# A minibinder for a LytTR-family regulator

The target is a two-component transcriptional regulator of the LytTR family from Sphingobacteriaceae, possibly a single domain of it.

Target sequence: MRCLICAIVEDEPLAVQMLKGYISKRSDLTLVATIDNVYDFHVIIKRITPDIIFLDFKTPGFDGDVDKILDQISPNSIVINTSASPLSRFRNKEEIENNNKVYELLKPFSLEKFNECIDFLLAIGHFQ

Starting minibinder, 88 residues: MDDDILDVDDLIDAAQKGQQEFLEAIEKGNSPEVVKKFINAFDLLAKEFKKGNDYKDIAIAWFFSSFKSALEDLLEDIIDFEKELKKQ

Here is the predicted structure of the unmutated complex.
Amino acid sequence: MRCLICAIVEDEPLAVQMLKGYISKRSDLTLVATIDNVYDFHVIIKRITPDIIFLDFKTPGFDGDVDKILDQISPNSIVINTSASPLSRFRNKEEIENNNKVYELLKPFSLEKFNECIDFLLAIGHFQ
Amino acid sequence: MDDDILDVDDLIDAAQKGQQEFLEAIEKGNSPEVVKKFINAFDLLAKEFKKGNDYKDIAIAWFFSSFKSALEDLLEDIIDFEKELKKQ
């Protein structure tokens, strides 16, 4: 099984610290970017296609238009919502579906819940 | 696995469940002033636990900062709803 590359989109240092720690405990994940604002997001996401993006939609510069943010992400990337609120709270009611697959792992979350999320994604075969 | 790590995971899981139950209860109360007081209290608690260096203190700080963020989202919703009512 190949090592999956992942990126963190989060501006809160505590969340970044916890996520980095969780990722470092998995031999099947490699962190390639930590992004804390919308400008760096636009630049970096064009140059890399992470397998997994841990995304807090409250990161500075995201103006609450979740679908526009998701449209910038390759459909080959899995998005994990690590915000404090479910994706439905950020979305226009009429736009509940898009091409990106988004999974919920709302902060704060345990190492166990993090591992369950990753193991589930690996088991359903998105990355082969 | 370290016993300290297992204990912290249990605390985070319990805190996440309590957070969801608390947000549901506060939404029923629908008072911006109460929500603002909890936001301030959780901000202060997160800052205090950040002073610690061990995994447990950092996890507790993360819980309070995450809870604060969820309450900020709720406050935005309450304010937006009140604005819509005043347009009628």

The site joins a nonpolar helical face (target L14, A15 and M18) to the loop running from L106 to S110, with a basic flank at K58 and R89. Binder helix 1 follows the loop, while helix 3 extends from the helical face to the flank. All structures and outcomes described here are computed predictions, and none has been measured. Each trial mutates the parent, the best design so far.

## Helix 1 and the target loop

Trial 1 makes Q16→F and comes out far ahead in the prediction. The glutamine, on binder helix 1, hydrogen-bonds to the backbone of target L106 and P108. Phenylalanine gives up those bonds and rests against L106. Covering a leucine with a nonpolar ring is probably worth more here than hydrogen bonds that water could also supply. F16 is carried forward in the new parent.

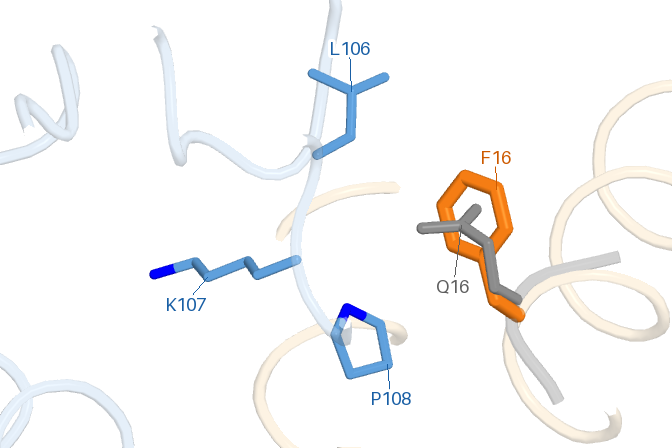
Q16→F beside target L106, K107 and P108, with the old side chain gray, the new one orange and target residues blue. These views use one predicted model apiece and draw its polar contacts as dashes; the discussion ignores those that don't recur across predictions.

Trial 2, D9→T/I58→E/S65→H/S66→V, ranks far worse than the parent. On helix 1, binder D9 normally accepts hydrogen bonds from the backbone of target L111 and E112. On helix 3, I58 meets target L14, S65 grazes E12 and L14, and S66 lies against K107 and P108. The variant cannot be placed reliably on the target. A charge beside L14 is one plausible cause, but the effects cannot be separated.

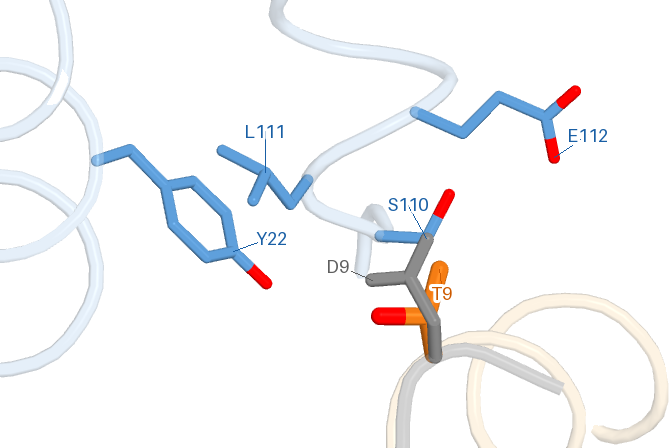
D9→T near target S110, L111 and E112, with the variant overlaid on the parent's pose.

In trial 3, D13→L/Y55→R/F63→L/E76→K falls far behind. Binder position 13 loses its hydrogen bond to target S110. Along helix 3, position 55 leaves target M18 and position 76 loses salt bridges to K58 and R89, although L63 still reaches P108. New links from binder S69 and E72 to target K58 apparently do not compensate.

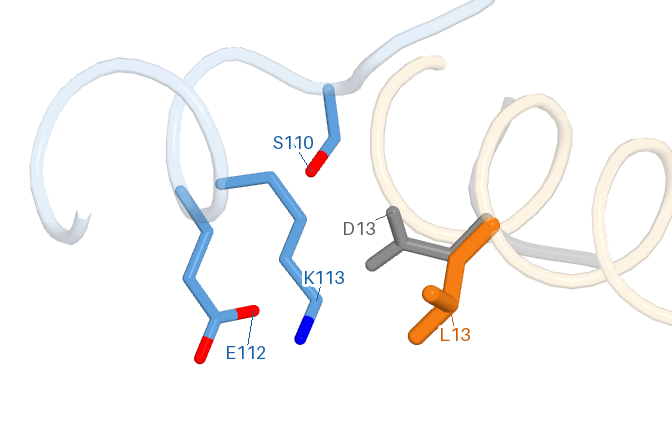
D13→L with target S110, E112 and K113.

## Helix 3 and the basic flank

Trial 4 lengthens an acidic side chain, D77→E, and ranks worse. Both versions of this helix 3 residue form a salt bridge with target R89, so the contacts do not explain the difference.

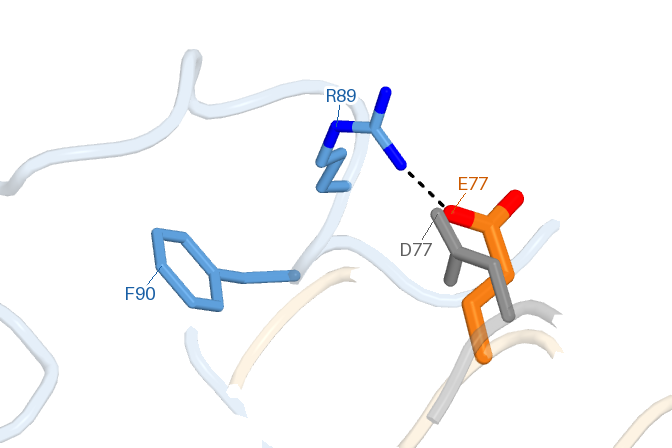
D77→E beside target R89 and F90.

With A70→R, trial 5 comes out far behind in the prediction. The binder's alanine only brushes target A84 and S85, whereas arginine presses against both. Binder S69 gains hydrogen bonds to target K58, but binder E76 loses its salt bridge to that lysine. The larger side chain may disturb how helix 3 sits along this flank.

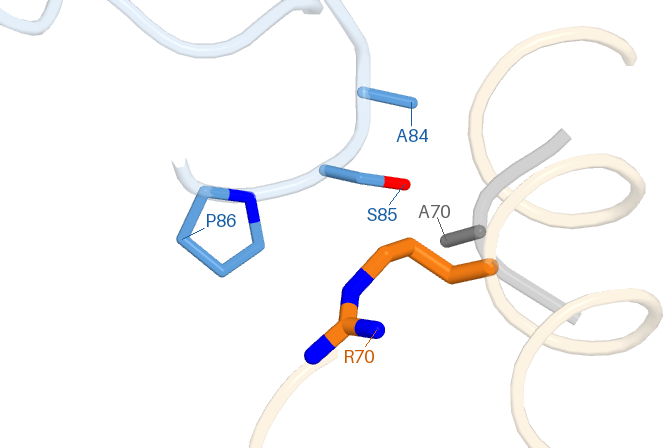
A70→R with target A84, S85 and P86.

Trial 6 combines D9→S/D13→Y/A61→G/D73→Y and ranks far worse. Binder Y73 spreads over target K58, A84, S85, R89 and F90, but forfeits the aspartate's salt bridge to K58 and hydrogen bond to S85. The helix 1 mutations remove hydrogen bonds to target S110 and the E112 backbone. Binder G61 scarcely reaches target L14, and F63 loses P108. Broader contact on the flank seems not to repay these scattered losses.

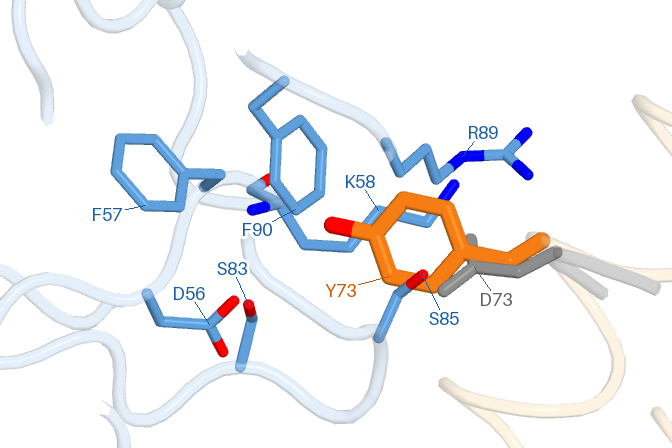
D73→Y among target K58, S85, R89 and F90.

## Along both binding helices

I12→E/I58→E/A61→G/D80→P, in trial 7, lands far behind the parent. Binder I12 ordinarily covers target P108, F109 and S110, while I58 and A61 meet L14 and D80 has no lasting partner. No dependable binding arrangement emerges for the variant. Charges at nonpolar contacts could be responsible, as could glycine and proline destabilizing helix 3.

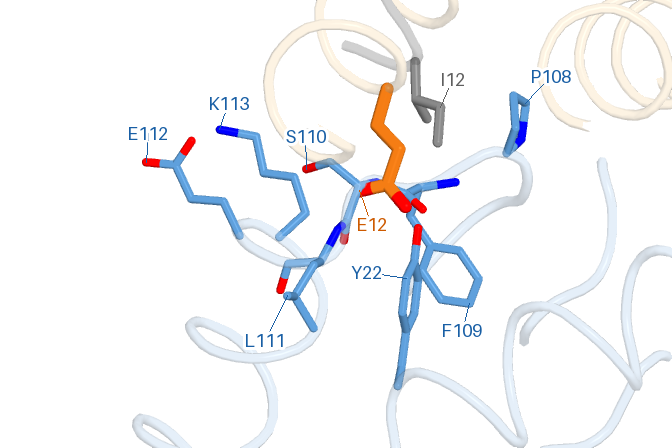
I12→E near target P108, F109 and S110, with the variant superposed on the parent's pose.

Trial 8 makes A70→V alone and ranks far worse. Valine turns the alanine's light touch into firmer contact with target A84, and binder D9 is no longer close to the like charge of target E112. Neither change looks harmful. Since neutral valine and charged arginine both fare poorly, position 70 may simply need a small side chain.

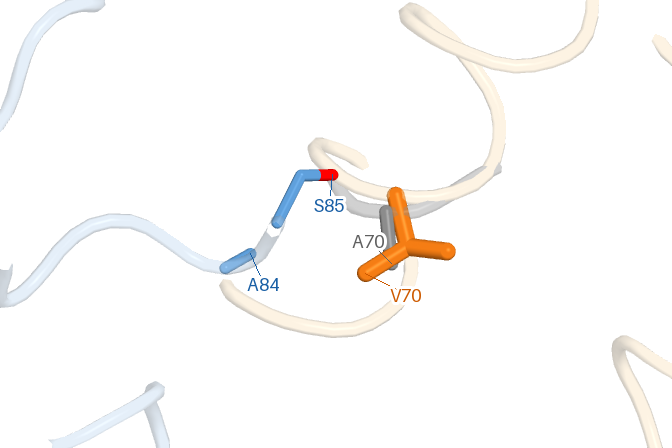
A70→V beside target A84 and S85.

For trial 9, D9→A/Q19→G/Y55→W/F63→P comes out far behind. In the parent, binder D9 bonds to the target backbone, Q19 on helix 1 skims A84, K107 and P108, Y55 meets M18, and F63 meets P108. The variant's placement is too uncertain for contacts to be read. Alanine lacks the aspartate's bonding group, and proline may distort helix 3.

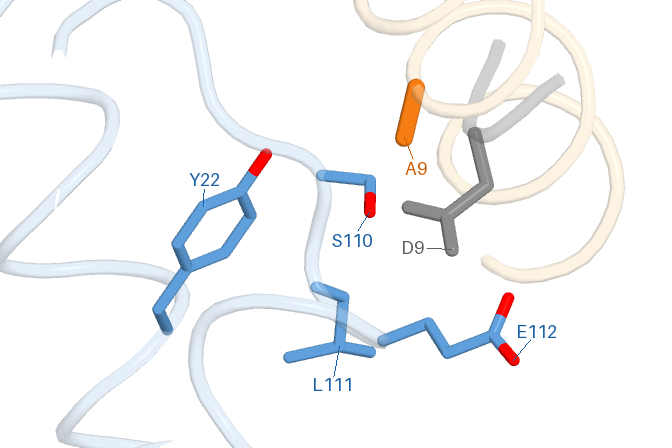
D9→A with target Y22, S110, L111 and E112.

Trial 10, D80→M, ranks about level with the parent, which is retained. Neither side chain holds a steady contact with the target, suggesting that this part of helix 3 lies outside the working interface.

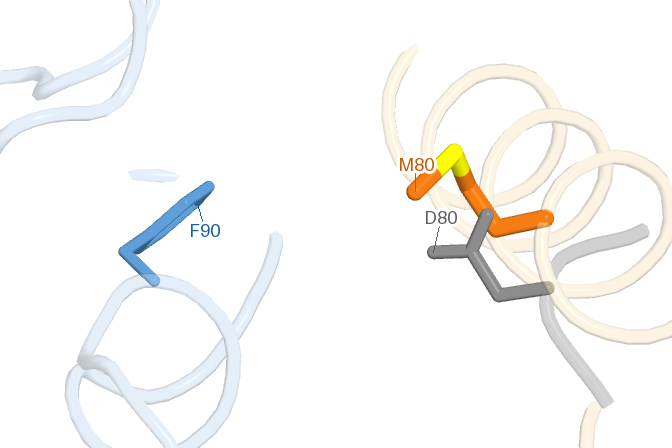
D80→M with target F90.

## The nonpolar center and its borders

The single mutation W62→S puts trial 11 far behind in the prediction. From helix 3, the tryptophan spans target L14, A15 and M18 on one side and K107, P108 and F109 on the other. With serine, the model finds no convincing complex. The large indole ring probably ties the two surfaces together in a way that a small polar group cannot.

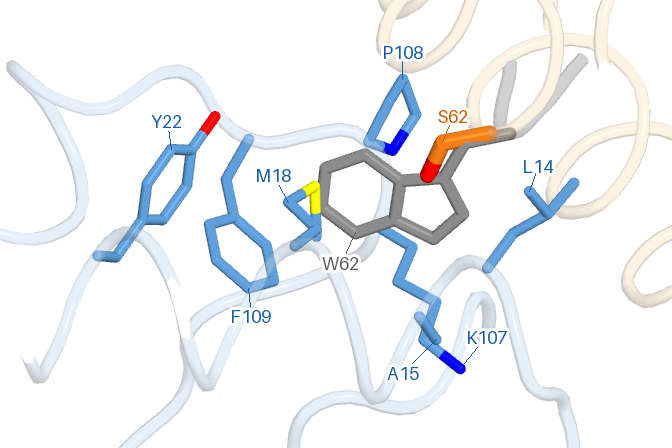
W62→S among target L14, A15, M18, K107, P108 and F109.

Trial 12 introduces I12→Y and ranks far worse. Tyrosine touches the same target residues as isoleucine: P108, F109 and S110. Its helix 1 neighbors suffer, however. Binder D9 loses its packing against target L111 and its bond to the E112 backbone, and D13 loses its bond to S110. The bulkier ring seems to keep its own contacts by displacing theirs.

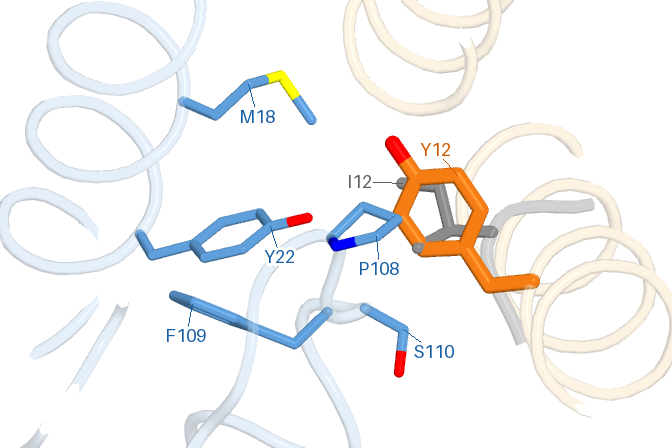
I12→Y with target M18, Y22, P108, F109 and S110.

In trial 13, D9→N/D13→P/Y55→Q/S69→D also ranks far worse. Binder positions 9 and 13 let go of the region around target S110, and position 55 leaves M18. On helix 3, S69 lies loosely by target K58 and A84, whereas D69 pairs with K107 and approaches the like charge of target E12. The change of partners suggests that the binder has shifted, perhaps partly because proline disrupts helix 1.

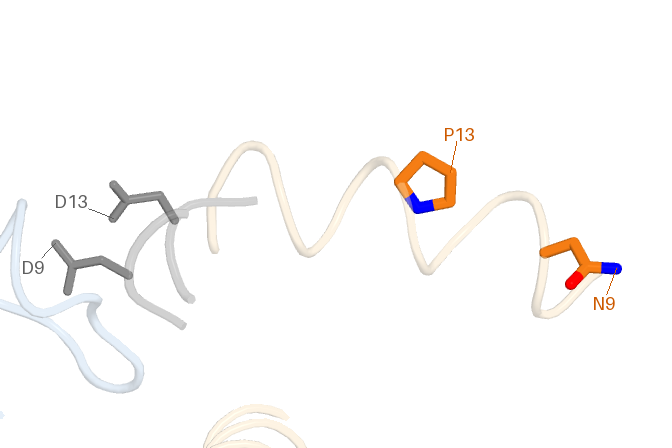
D9→N and D13→P, with the parent overlaid on the new pose and no target residue near enough to draw.

Trial 14, D9→E/D13→Q/S66→W/D73→E, comes out far behind. The parent's aspartates bond to target S110, the L111 and E112 backbone, K58 and S85, while S66 sits against K107 and P108. The variant has no trustworthy docked position. Every replacement is larger, so crowding is plausible, particularly from tryptophan, but no single cause is isolated.

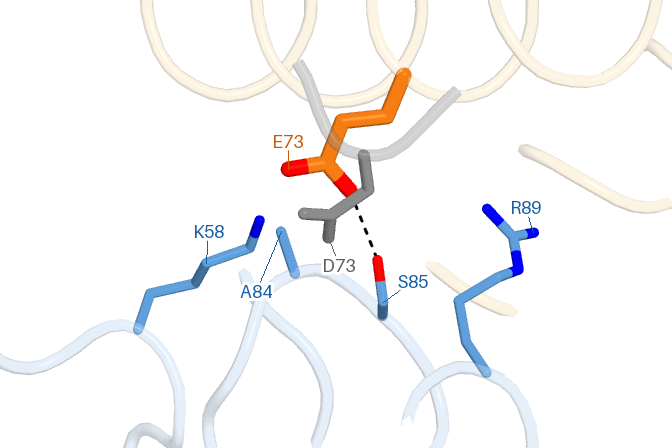
D73→E with target K58, A84, S85 and R89.

With D9→N/I12→L/K51→A/Y55→P, trial 15 ranks far worse. Binder N9 keeps the backbone bond to target L111 but not to E112, and L12 keeps F109 and S110 but misses P108. P55 leaves target M18, while position 51, on helix 2, has no stable contact either way. Unchanged binder A61 and F63 also lose L14 and P108, which points to a general loosening.

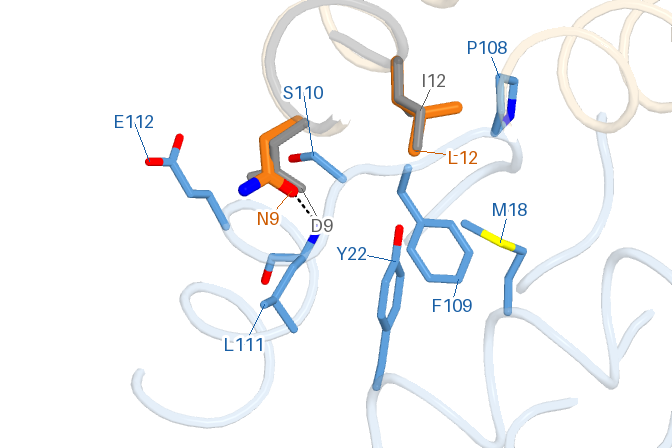
I12→L and D9→N along target P108, F109, S110, L111 and E112.

## The rim of the interface

Trial 16, I5→E/G29→L/F63→V/I78→L, comes out ahead in the prediction. Binder I5, early in helix 1, has no regular partner, but glutamate there forms a salt bridge with target K25. V63 preserves the contact with target P108, and binder A59 now meets M18. Positions 29 on helix 1 and 78 on helix 3 remain off the interface. The new charge pair may help, as may replacing a helical glycine, though the credit cannot be divided. All four mutations pass into the new parent.

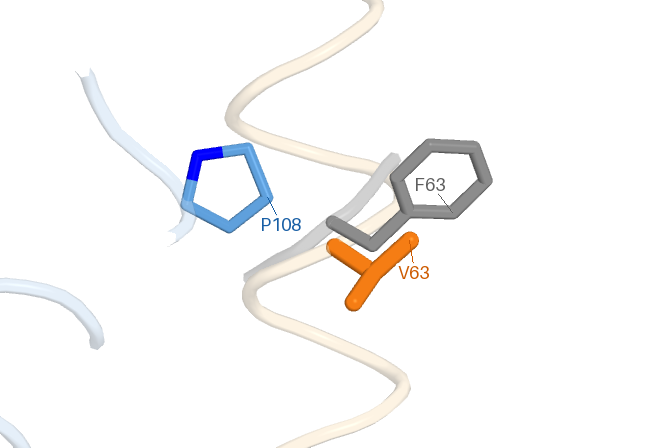
F63→V beside target P108.

Trial 17 applies D13→G/Y55→E/D73→Q/E76→L to that parent and ranks worse. Binder G13 loses the hydrogen bond to target S110, and both E55 and A59 are out of contact with M18. Q73 still hydrogen-bonds to target K58 and lies against S85, R89 and F90, but neither it nor L76 can keep a salt bridge to K58. Weaker charge pairing and an uncovered methionine probably both contribute, and the parent stays.

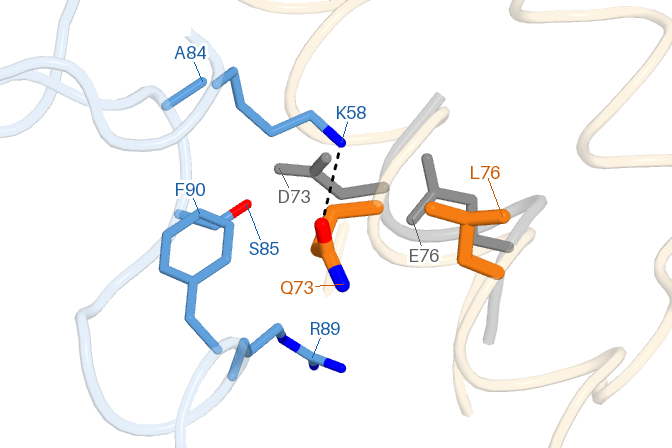
D73→Q and E76→L with target K58, A84, S85, R89 and F90.

## The interface as a whole

The best design comes from trial 16. It carries I5→E/Q16→F/G29→L/F63→V/I78→L, ranks far better than the start and has a confidently predicted interface.

Final sequence: MDDDELDVDDLIDAAFKGQQEFLEAIEKLNSPEVVKKFINAFDLLAKEFKKGNDYKDIAIAWVFSSFKSALEDLLEDLIDFEKELKKQ

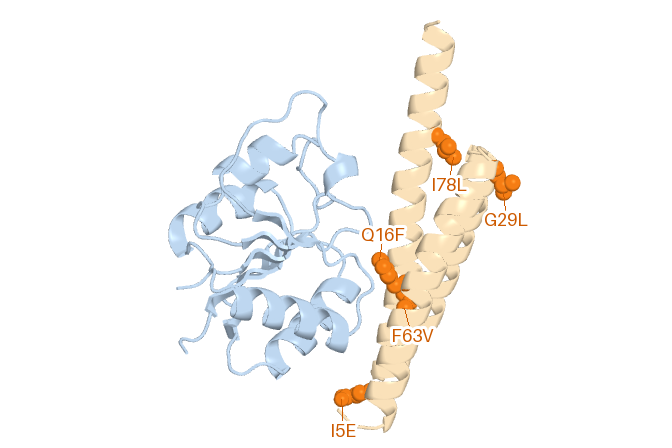
The final complex, with the target pale blue, the binder pale orange and side chains that differ from the start as orange spheres.

The predictions favor a nonpolar center with carefully sized side chains. Single mutations give the clearest support: binder W62 between the target's helical face and loop, F16 against target L106, isoleucine rather than tyrosine at position 12, and a small alanine at 70. Position 63 can cover target P108 with valine, and position 80 tolerates methionine.

Around that center, they favor acidic binder residues facing basic target ones: D73 and E76 at K58, aspartate rather than glutamate at 77 for R89, and possibly E5 at K25. They also favor keeping binder D9 and D13 for hydrogen bonds around target S110, and Y55, I58 and A61 over M18 and L14. Except at position 77, these preferences rest on combined mutations and are less certain.

The predictions disfavor shrinking binder W62 to serine and adding bulk at 12 or 70. More tentatively, they disfavor charges over the nonpolar face, loss of the acids facing target K58, and proline or glycine within the binding helices.